Mutating an Antibody Fv Against a Tail Assembly Chaperone

The antibody covers a patch of strands and loops near the N-terminus of its target, a tail assembly chaperone E/41/14-like protein from Enterobacterales. The patch mixes hydrophobic side chains with glutamates and other polar groups, and a helix lies at its edge. All structures and binding effects described here are computed, and none has been measured.

Target sequence: MSEQNENIVILEEPIKRGDTLITQIEIIKPNAGHLRGIGLAALANADVDALTVILPRITVPNLTTQDCKSLHLPDLIAMAGKVIGFLSPKSEQ

Starting antibody: VH: EVKLEESGGGLVQPGGSMKLSCVASGFSIEDIQMNWVRQSPEKGLDWVAEIIKTRNGYVTHYAESVKGRFTISRDDSKNSVYLQMNNLRPEDTGIYYCTPLHIKLDYWGQGTLVTVSA VL: DVVMTQTPLSLPVSLGDQASISCRSSQSLQRFLGKNDLHWFLQKPGQSPKLLIYKASKRLSGVPERFSGSGSGTDFTLKISRVEAEDLGVYFCSQSRYLPRTFGGGTKLEIK

The two are predicted to dock like this:
Amino acid sequence: MSEQNENIVILEEPIKRGDTLITQIEIIKPNAGHLRGIGLAALANADVDALTVILPRITVPNLTTQDCKSLHLPDLIAMAGKVIGFLSPKSEQ
Amino acid sequence: EVKLEESGGGLVQPGGSMKLSCVASGFSIEDIQMNWVRQSPEKGLDWVAEIIKTRNGYVTHYAESVKGRFTISRDDSKNSVYLQMNNLRPEDTGIYYCTPLHIKLDYWGQGTLVTVSA
Amino acid sequence: DVVMTQTPLSLPVSLGDQASISCRSSQSLQRFLGKNDLHWFLQKPGQSPKLLIYKASKRLSGVPERFSGSGSGTDFTLKISRVEAEDLGVYFCSQSRYLPRTFGGGTKLEIK
Repeated sequence: MSEQNENIVILEEPIKRGDTLITQIEIIKPNAGHLRGIGLAALANADVDALTVILPRITVPNLTTQDCKSLHLPDLIAMAGKVIGFLSPKSEQ
Repeated sequence: EVKLEESGGGLVQPGGSMKLSCVASGFSIEDIQMNWVRQSPEKGLDWVAEIIKTRNGYVTHYAESVKGRFTISRDDSKNSVYLQMNNLRPEDTGIYYCTPLHIKLDYWGQGTLVTVSA
Repeated sequence: DVVMTQTPLSLPVSLGDQASISCRSSQSLQRFLGKNDLHWFLQKPGQSPKLLIYKASKRLSGVPERFSGSGSGTDFTLKISRVEAEDLGVYFCSQSRYLPRTFGGGTKLEIK
């Protein structure tokens, strides 16, 4: 399987959205528009403020800023890893 | 109350086909990864397939033992998950459970028995 | 796939005994933050599996303190300090670190 599986985060702690629960988040590969107003170095260092700005723009379903601020830390780290992975060149193995 | 209800199992001969259904109530499956897990006395619990909603449709994965023969699908408007099983083999015999397979959503149905008998 | 090996396959006990069940994984289940993606389920006769212990050692709400999980990396143990009749059934370990998710073969806890 290919890129779609690599872009999905399964949340350890479900996000409650009204009567529904969210356990899966797709992370869209960011483009320059998604990165507007965000320092690339901050994002590459998993800066929480930077992540809180970009994740609402690139998540499906869309997370809110409050969702991001309330994320279970392992889940935030998993999402950060996907985002940072998009910034890194795919290199040799 | 949260409930998952599997159905559609029964007796089938080798090479046959069968479609399982799972209906959820008390919660929405729409943004939840869903799975089929089967259980037999010989193999115990055995993950079968998963289905994940994406913006472009669904992503599915299968255990190697069922790849090419089984198809998982879902209808979120009916809060349901399905498993189409083709070219069934005796080793596919077991109780089939529908579950998020998630430590915070420990929901399992009662299972539906599939018997593939020569 | 990560192979999960449980021992023993059958564990006959008397009520009140201590029981110990081992689970070994073919690859480390320990994540960077030190957490282990190893979980224990109990399936009572005629029922579906129910989660008891998650992340190797954390009891799900409502699980009695007589259940304890331990271990790290590839070796994990579930202990029951005083077996009660309601504890009888089949115990499964499961890993969630690698895809596909895999299960141990089960340990049947039964009265001897």

Residues are numbered sequentially along each chain, without a standard antibody scheme. Each mutant is compared with the parent sequence, meaning the best design up to that point.

1. Heavy-chain Q33L lowers predicted affinity. In the parent sequence, Gln33 of CDR-H1 rests against target Ile10 while its backbone hydrogen-bonds to target Thr23 and Gln24. The mutant has no reliable pose, so we can only infer that this partly polar site suits an amide better than a branched hydrocarbon.

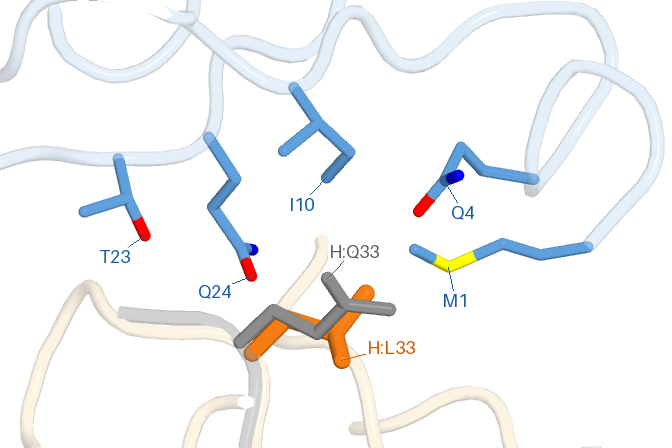
Heavy-chain Q33L near target Ile10, Thr23 and Gln24, with the old side chain gray, the new one orange and target residues blue. In every panel, a dashed line is a polar contact in that particular model; a bond that most other predictions lack is treated as absent in the text.

2. The heavy-chain pair I52M and V59Y, both in CDR-H2, ranks lower. Ile52 lies against target Ile8 and Gln24, whereas Val59 only grazes target Asn5 and Ile8. Longer side chains may crowd this region, but the mutant cannot be placed with confidence, and neither mutation can be singled out.

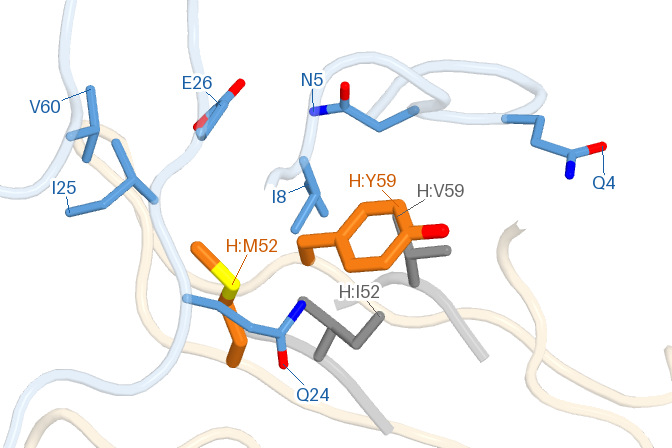
Heavy-chain I52M and V59Y near target Asn5, Ile8 and Gln24.

3. Heavy-chain R55Q leaves predicted affinity about the same. Glutamine gives up this CDR-H2 arginine's salt bridge with target Glu26 but keeps the backbone hydrogen bond to it and the packing against target Ile28 and Val60. Heavy-chain Gln33 also loses its bond to target Gln24. The positive charge appears dispensable, but with nothing gained, Arg55 stays.

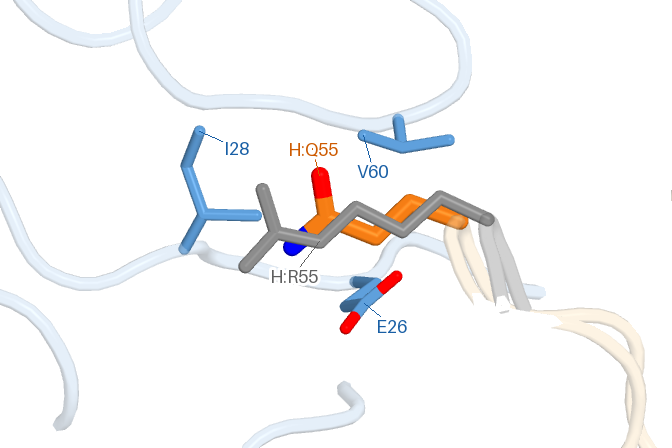
Heavy-chain R55Q near target Glu26, Ile28 and Val60.

4. With heavy-chain I52F alone, the design ranks lower. No dependable pose shows what becomes of the isoleucine's contacts with target Ile8 and Gln24. Together with the earlier methionine mutant, the result suggests that a compact, branched side chain fits here better than a long or aromatic one.

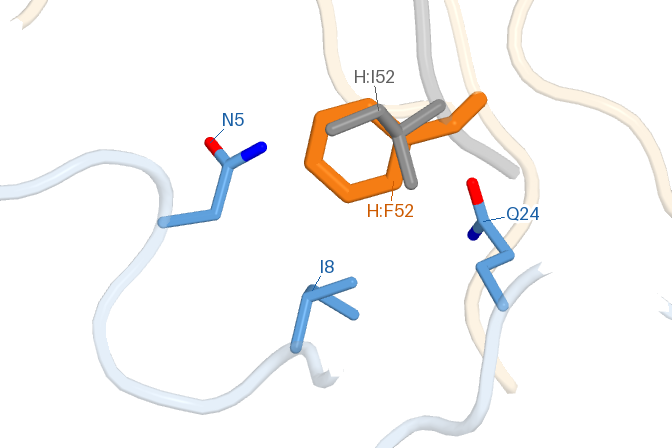
Heavy-chain I52F near target Asn5, Ile8 and Gln24.

5. Predicted affinity is lower for heavy-chain I32A combined with K53S. Ile32 of CDR-H1 touches target Leu21 and Thr23, and the backbone of Lys53 in CDR-H2 bonds to target Gln24. Alanine offers less hydrophobic surface, and serine could alter the loop, but the mutant's pose is uncertain and the effects cannot be separated.

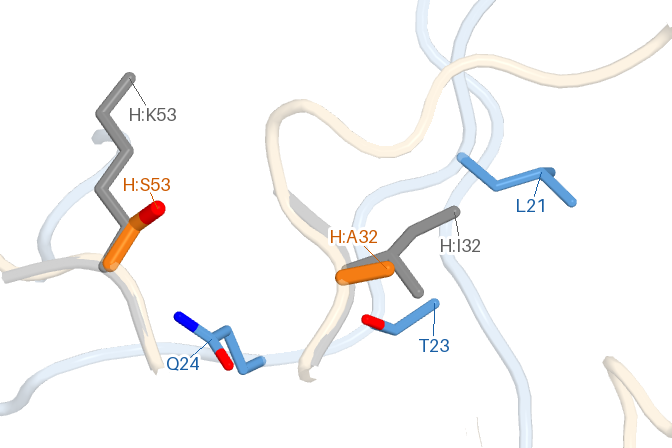
Heavy-chain I32A and K53S near target Leu21, Thr23 and Gln24.

6. Heavy-chain K104S ranks below the parent sequence. Lys104 of CDR-H3 forms a salt bridge with target Glu13 and leans on target Pro14. Serine has neither the charge nor the reach of lysine, a plausible explanation although the mutant yields no trustworthy pose.

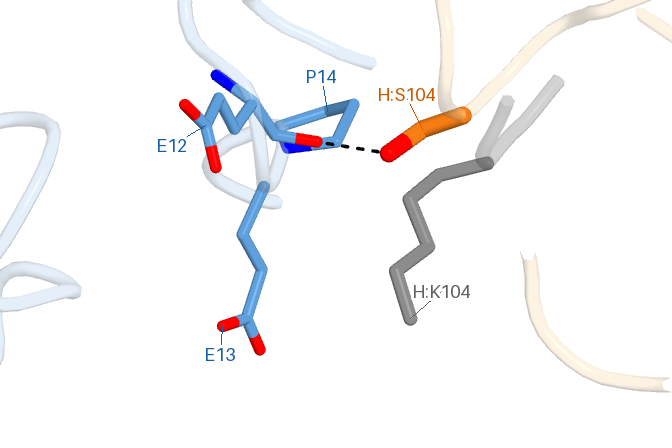
Heavy-chain K104S near target Glu12, Glu13 and Pro14.

7. Light-chain K35R raises predicted affinity. The CDR-L1 lysine merely brushes target His72 and Pro74, whereas arginine packs against Pro74 and forms a salt bridge with target Glu12. Its longer reach and flat guanidinium group probably let it serve both partners. This mutant becomes the parent sequence.

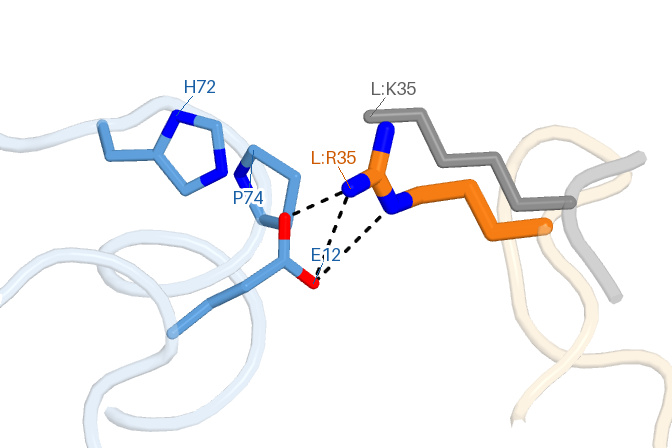
Light-chain K35R near target Glu12, His72 and Pro74.

8. Light-chain L33S, also in CDR-L1, ranks lower. Serine sits against target Ile77, which leucine hardly reaches, and light-chain Val2, Phe32 and Arg97 gain contacts with target Met1, Gly81 and Glu3, respectively. However, heavy-chain Asp31 and Gln33 lose their hydrogen bonds to target Thr23, and heavy-chain Leu105 loses its packing there. The peripheral gains apparently fail to offset this central loss.

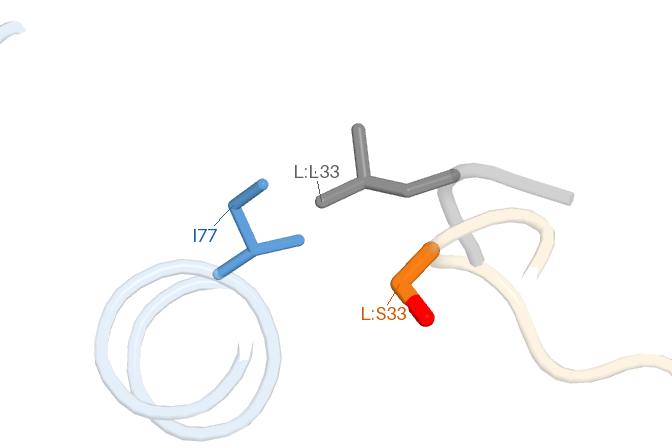
Light-chain L33S near target Ile77, with the old binder laid onto the new pose.

9. Predicted affinity is far lower with heavy-chain T54F. The small CDR-H2 threonine lies against target Glu26. A large nonpolar ring may be hard to accommodate beside that carboxylate, though no convincing pose is available to check this.

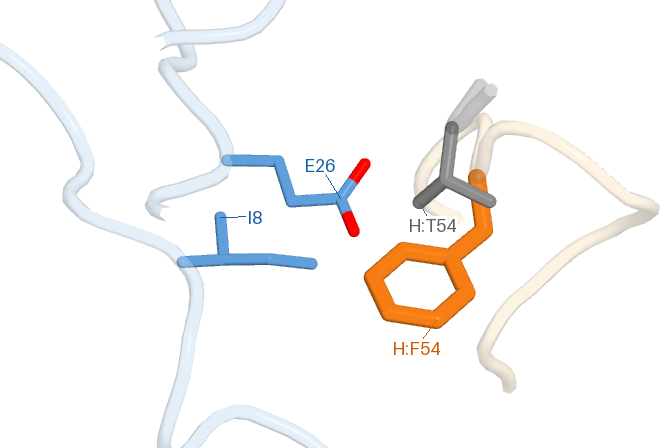
Heavy-chain T54F near target Ile8 and Glu26.

10. Heavy-chain I32Y ranks far lower. Isoleucine fits against target Leu21 and Thr23, while the tyrosine mutant has no well-defined pose. The ring may be too bulky for a position so close to the target strand.

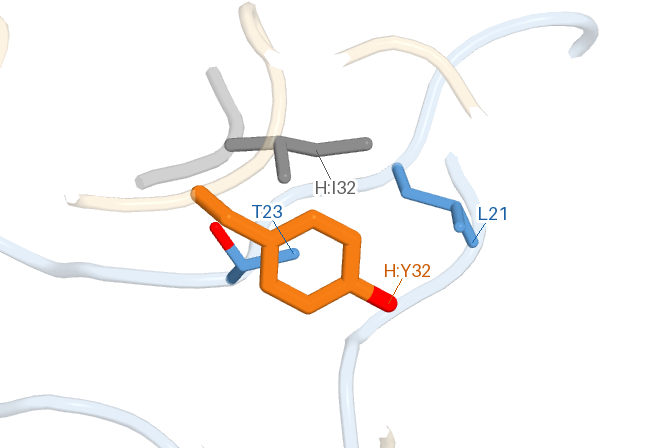
Heavy-chain I32Y near target Leu21 and Thr23.

11. Heavy-chain D31Y together with L105V gives far higher predicted affinity. In the parent sequence, Asp31 of CDR-H1 touches target Ile22 and pairs backbone to backbone with target Thr23. Tyrosine keeps these contacts, strengthens the hydrogen-bond network with target Thr23 and Gln24, and reaches target Pro61. In CDR-H3, Val105 retains leucine's contact with target Leu21 but not with Thr23, which heavy-chain Ile32 also stops touching. A ring plausibly suits the nonpolar isoleucine and proline better than a carboxylate does, but this mutant cannot divide the credit. Both mutations enter the parent sequence.

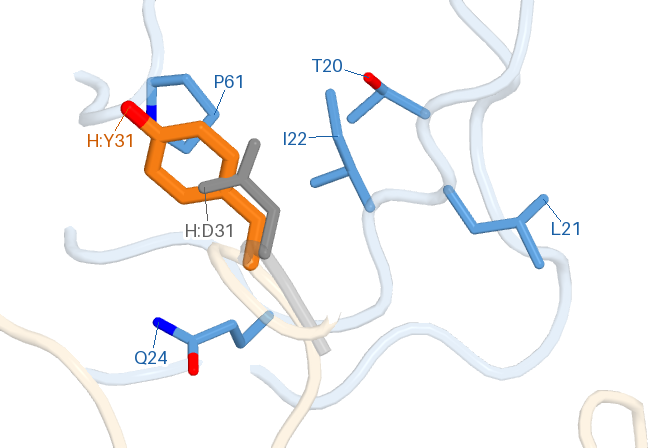
Heavy-chain D31Y near target Leu21, Ile22, Gln24 and Pro61.

12. Heavy-chain Y31S lowers predicted affinity. Serine preserves the backbone hydrogen bonds and the contact with target Ile22 but loses target Pro61, while heavy-chain Arg55 gains a contact with target Val60. Since the hydrogen bonds survive, the tyrosine ring itself appears to contribute, probably through broader packing.

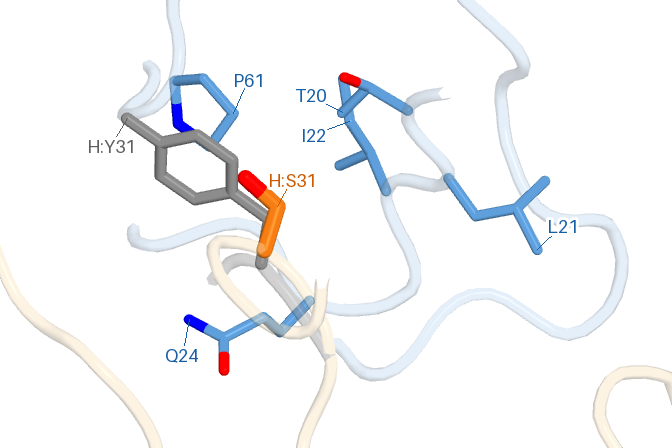
Heavy-chain Y31S near target Leu21, Ile22, Gln24 and Pro61.

13. The CDR-H3 pair, heavy-chain H102R and K104R, ranks far lower. His102 bonds to the backbone of target Leu11 and nestles among target Glu12, Pro14 and Thr23. Arg102 keeps the bond but trades that packing for target Ile10, while Arg104 reproduces the lysine's contacts. Heavy-chain Ile52 also loses its packing on target Gln24, as does light-chain Lys55 on target Glu12. The contacts point toward position 102, though neither mutation is tested alone.

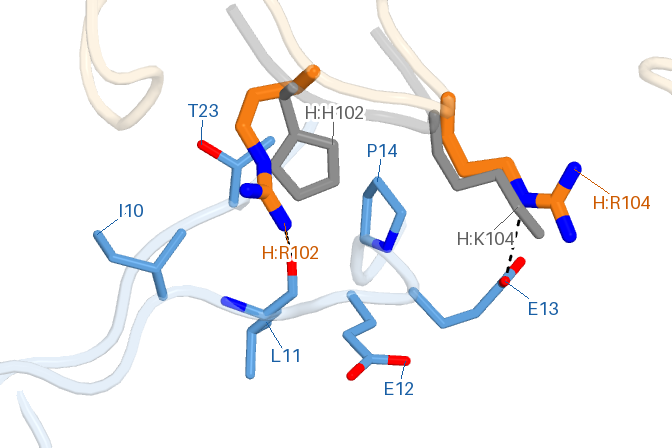
Heavy-chain H102R and K104R near target Ile10, Leu11, Glu12, Glu13, Pro14 and Thr23.

14. For heavy-chain S28G with T54P, predicted affinity is far lower. Both original residues make only marginal contact in this parent. Gly28 of CDR-H1 gains a backbone hydrogen bond with target Asp19, and Pro54 packs against target Ile8. Heavy-chain Arg55 and Val105 gain contacts too, while heavy-chain Ile52 and light-chain Lys55 again lose packing. These shifts do not explain so large a fall; glycine's flexibility or proline's rigidity may disturb the loops.

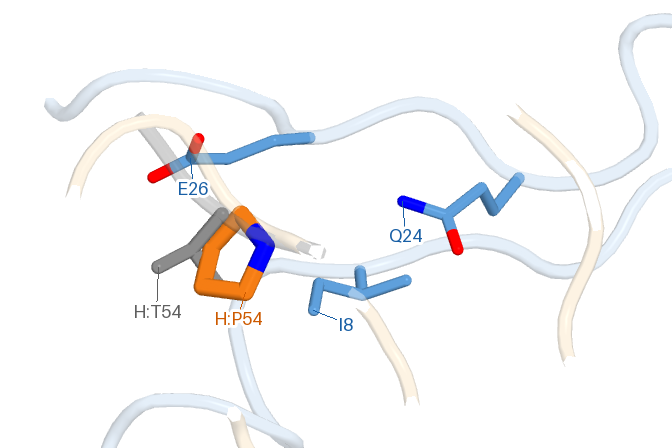
Heavy-chain T54P near target Ile8, Gln24 and Glu26.

15. Heavy-chain H102Y on its own ranks far lower. Tyrosine keeps the bond to target Leu11 and packs against target Ile10, Leu11, Pro14 and Thr23, but no longer Glu12. Heavy-chain Gln33 loses its bond to target Thr23, and light-chain Phe32 and Lys55 lose packing on target Ile77 and Glu12, respectively. Like arginine, tyrosine seems too large to replace histidine without disturbing the surrounding interface.

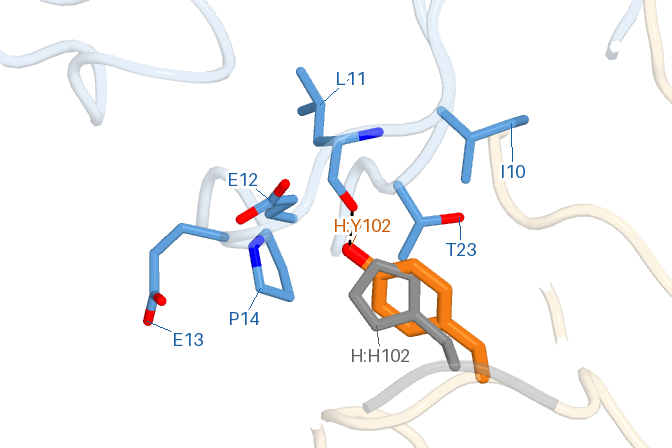
Heavy-chain H102Y near target Ile10, Leu11, Glu12, Pro14 and Thr23.

16. With heavy-chain I32V, predicted affinity is essentially unchanged. Valine keeps the contact with target Leu21 and adds target Thr23, while heavy-chain Thr54 settles against target Glu26. A similar branched side chain is evidently tolerated, but it brings no advantage, and Ile32 stays.

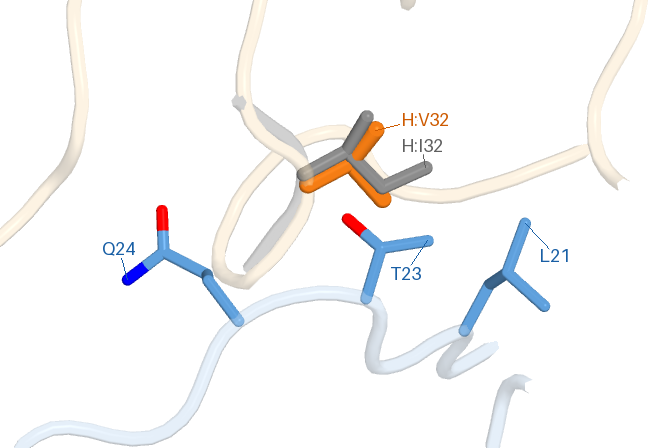
Heavy-chain I32V near target Leu21, Thr23 and Gln24.

The best design is mutant 11, which carries light-chain K35R and heavy-chain D31Y and L105V. It ranks far higher than the starting antibody, and its modelled interface is moderately confident.

Final antibody: VH: EVKLEESGGGLVQPGGSMKLSCVASGFSIEYIQMNWVRQSPEKGLDWVAEIIKTRNGYVTHYAESVKGRFTISRDDSKNSVYLQMNNLRPEDTGIYYCTPLHIKVDYWGQGTLVTVSA VL: DVVMTQTPLSLPVSLGDQASISCRSSQSLQRFLGRNDLHWFLQKPGQSPKLLIYKASKRLSGVPERFSGSGSGTDFTLKISRVEAEDLGVYFCSQSRYLPRTFGGGTKLEIK

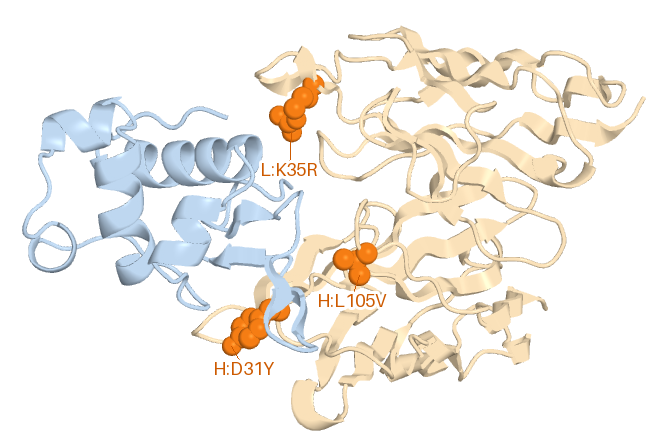
The whole final complex, with the target pale blue, the binder pale orange and side chains that differ from the start as orange spheres.

The predictions favor a binder that holds the target segment from Leu21 to Glu26 through backbone hydrogen bonds, supported by well-sized side chains. On the heavy chain, that means tyrosine at 31 against target Ile22 and Pro61, isoleucine or valine at 32 against target Leu21, glutamine at 33, and isoleucine at 52 against target Ile8. Valine at 105 also meets target Leu21, though its own contribution is untested. Along the target's acidic loop, the predictions favor compact heavy-chain His102 and long cationic side chains: heavy-chain Lys104 for target Glu13, and light-chain Arg35, alongside Lys55, for target Glu12. Target Glu26, by contrast, appears to need no countercharge at heavy-chain 55.

The predictions disfavor large aromatic rings at heavy-chain 32, 52, 54 and 102, leucine at heavy-chain 33, and serine at heavy-chain 31 or 104 or light-chain 33. They also argue against pairing glycine at heavy-chain 28 with proline at 54, and against gaining peripheral contacts at the expense of the hydrogen bonds to target Thr23.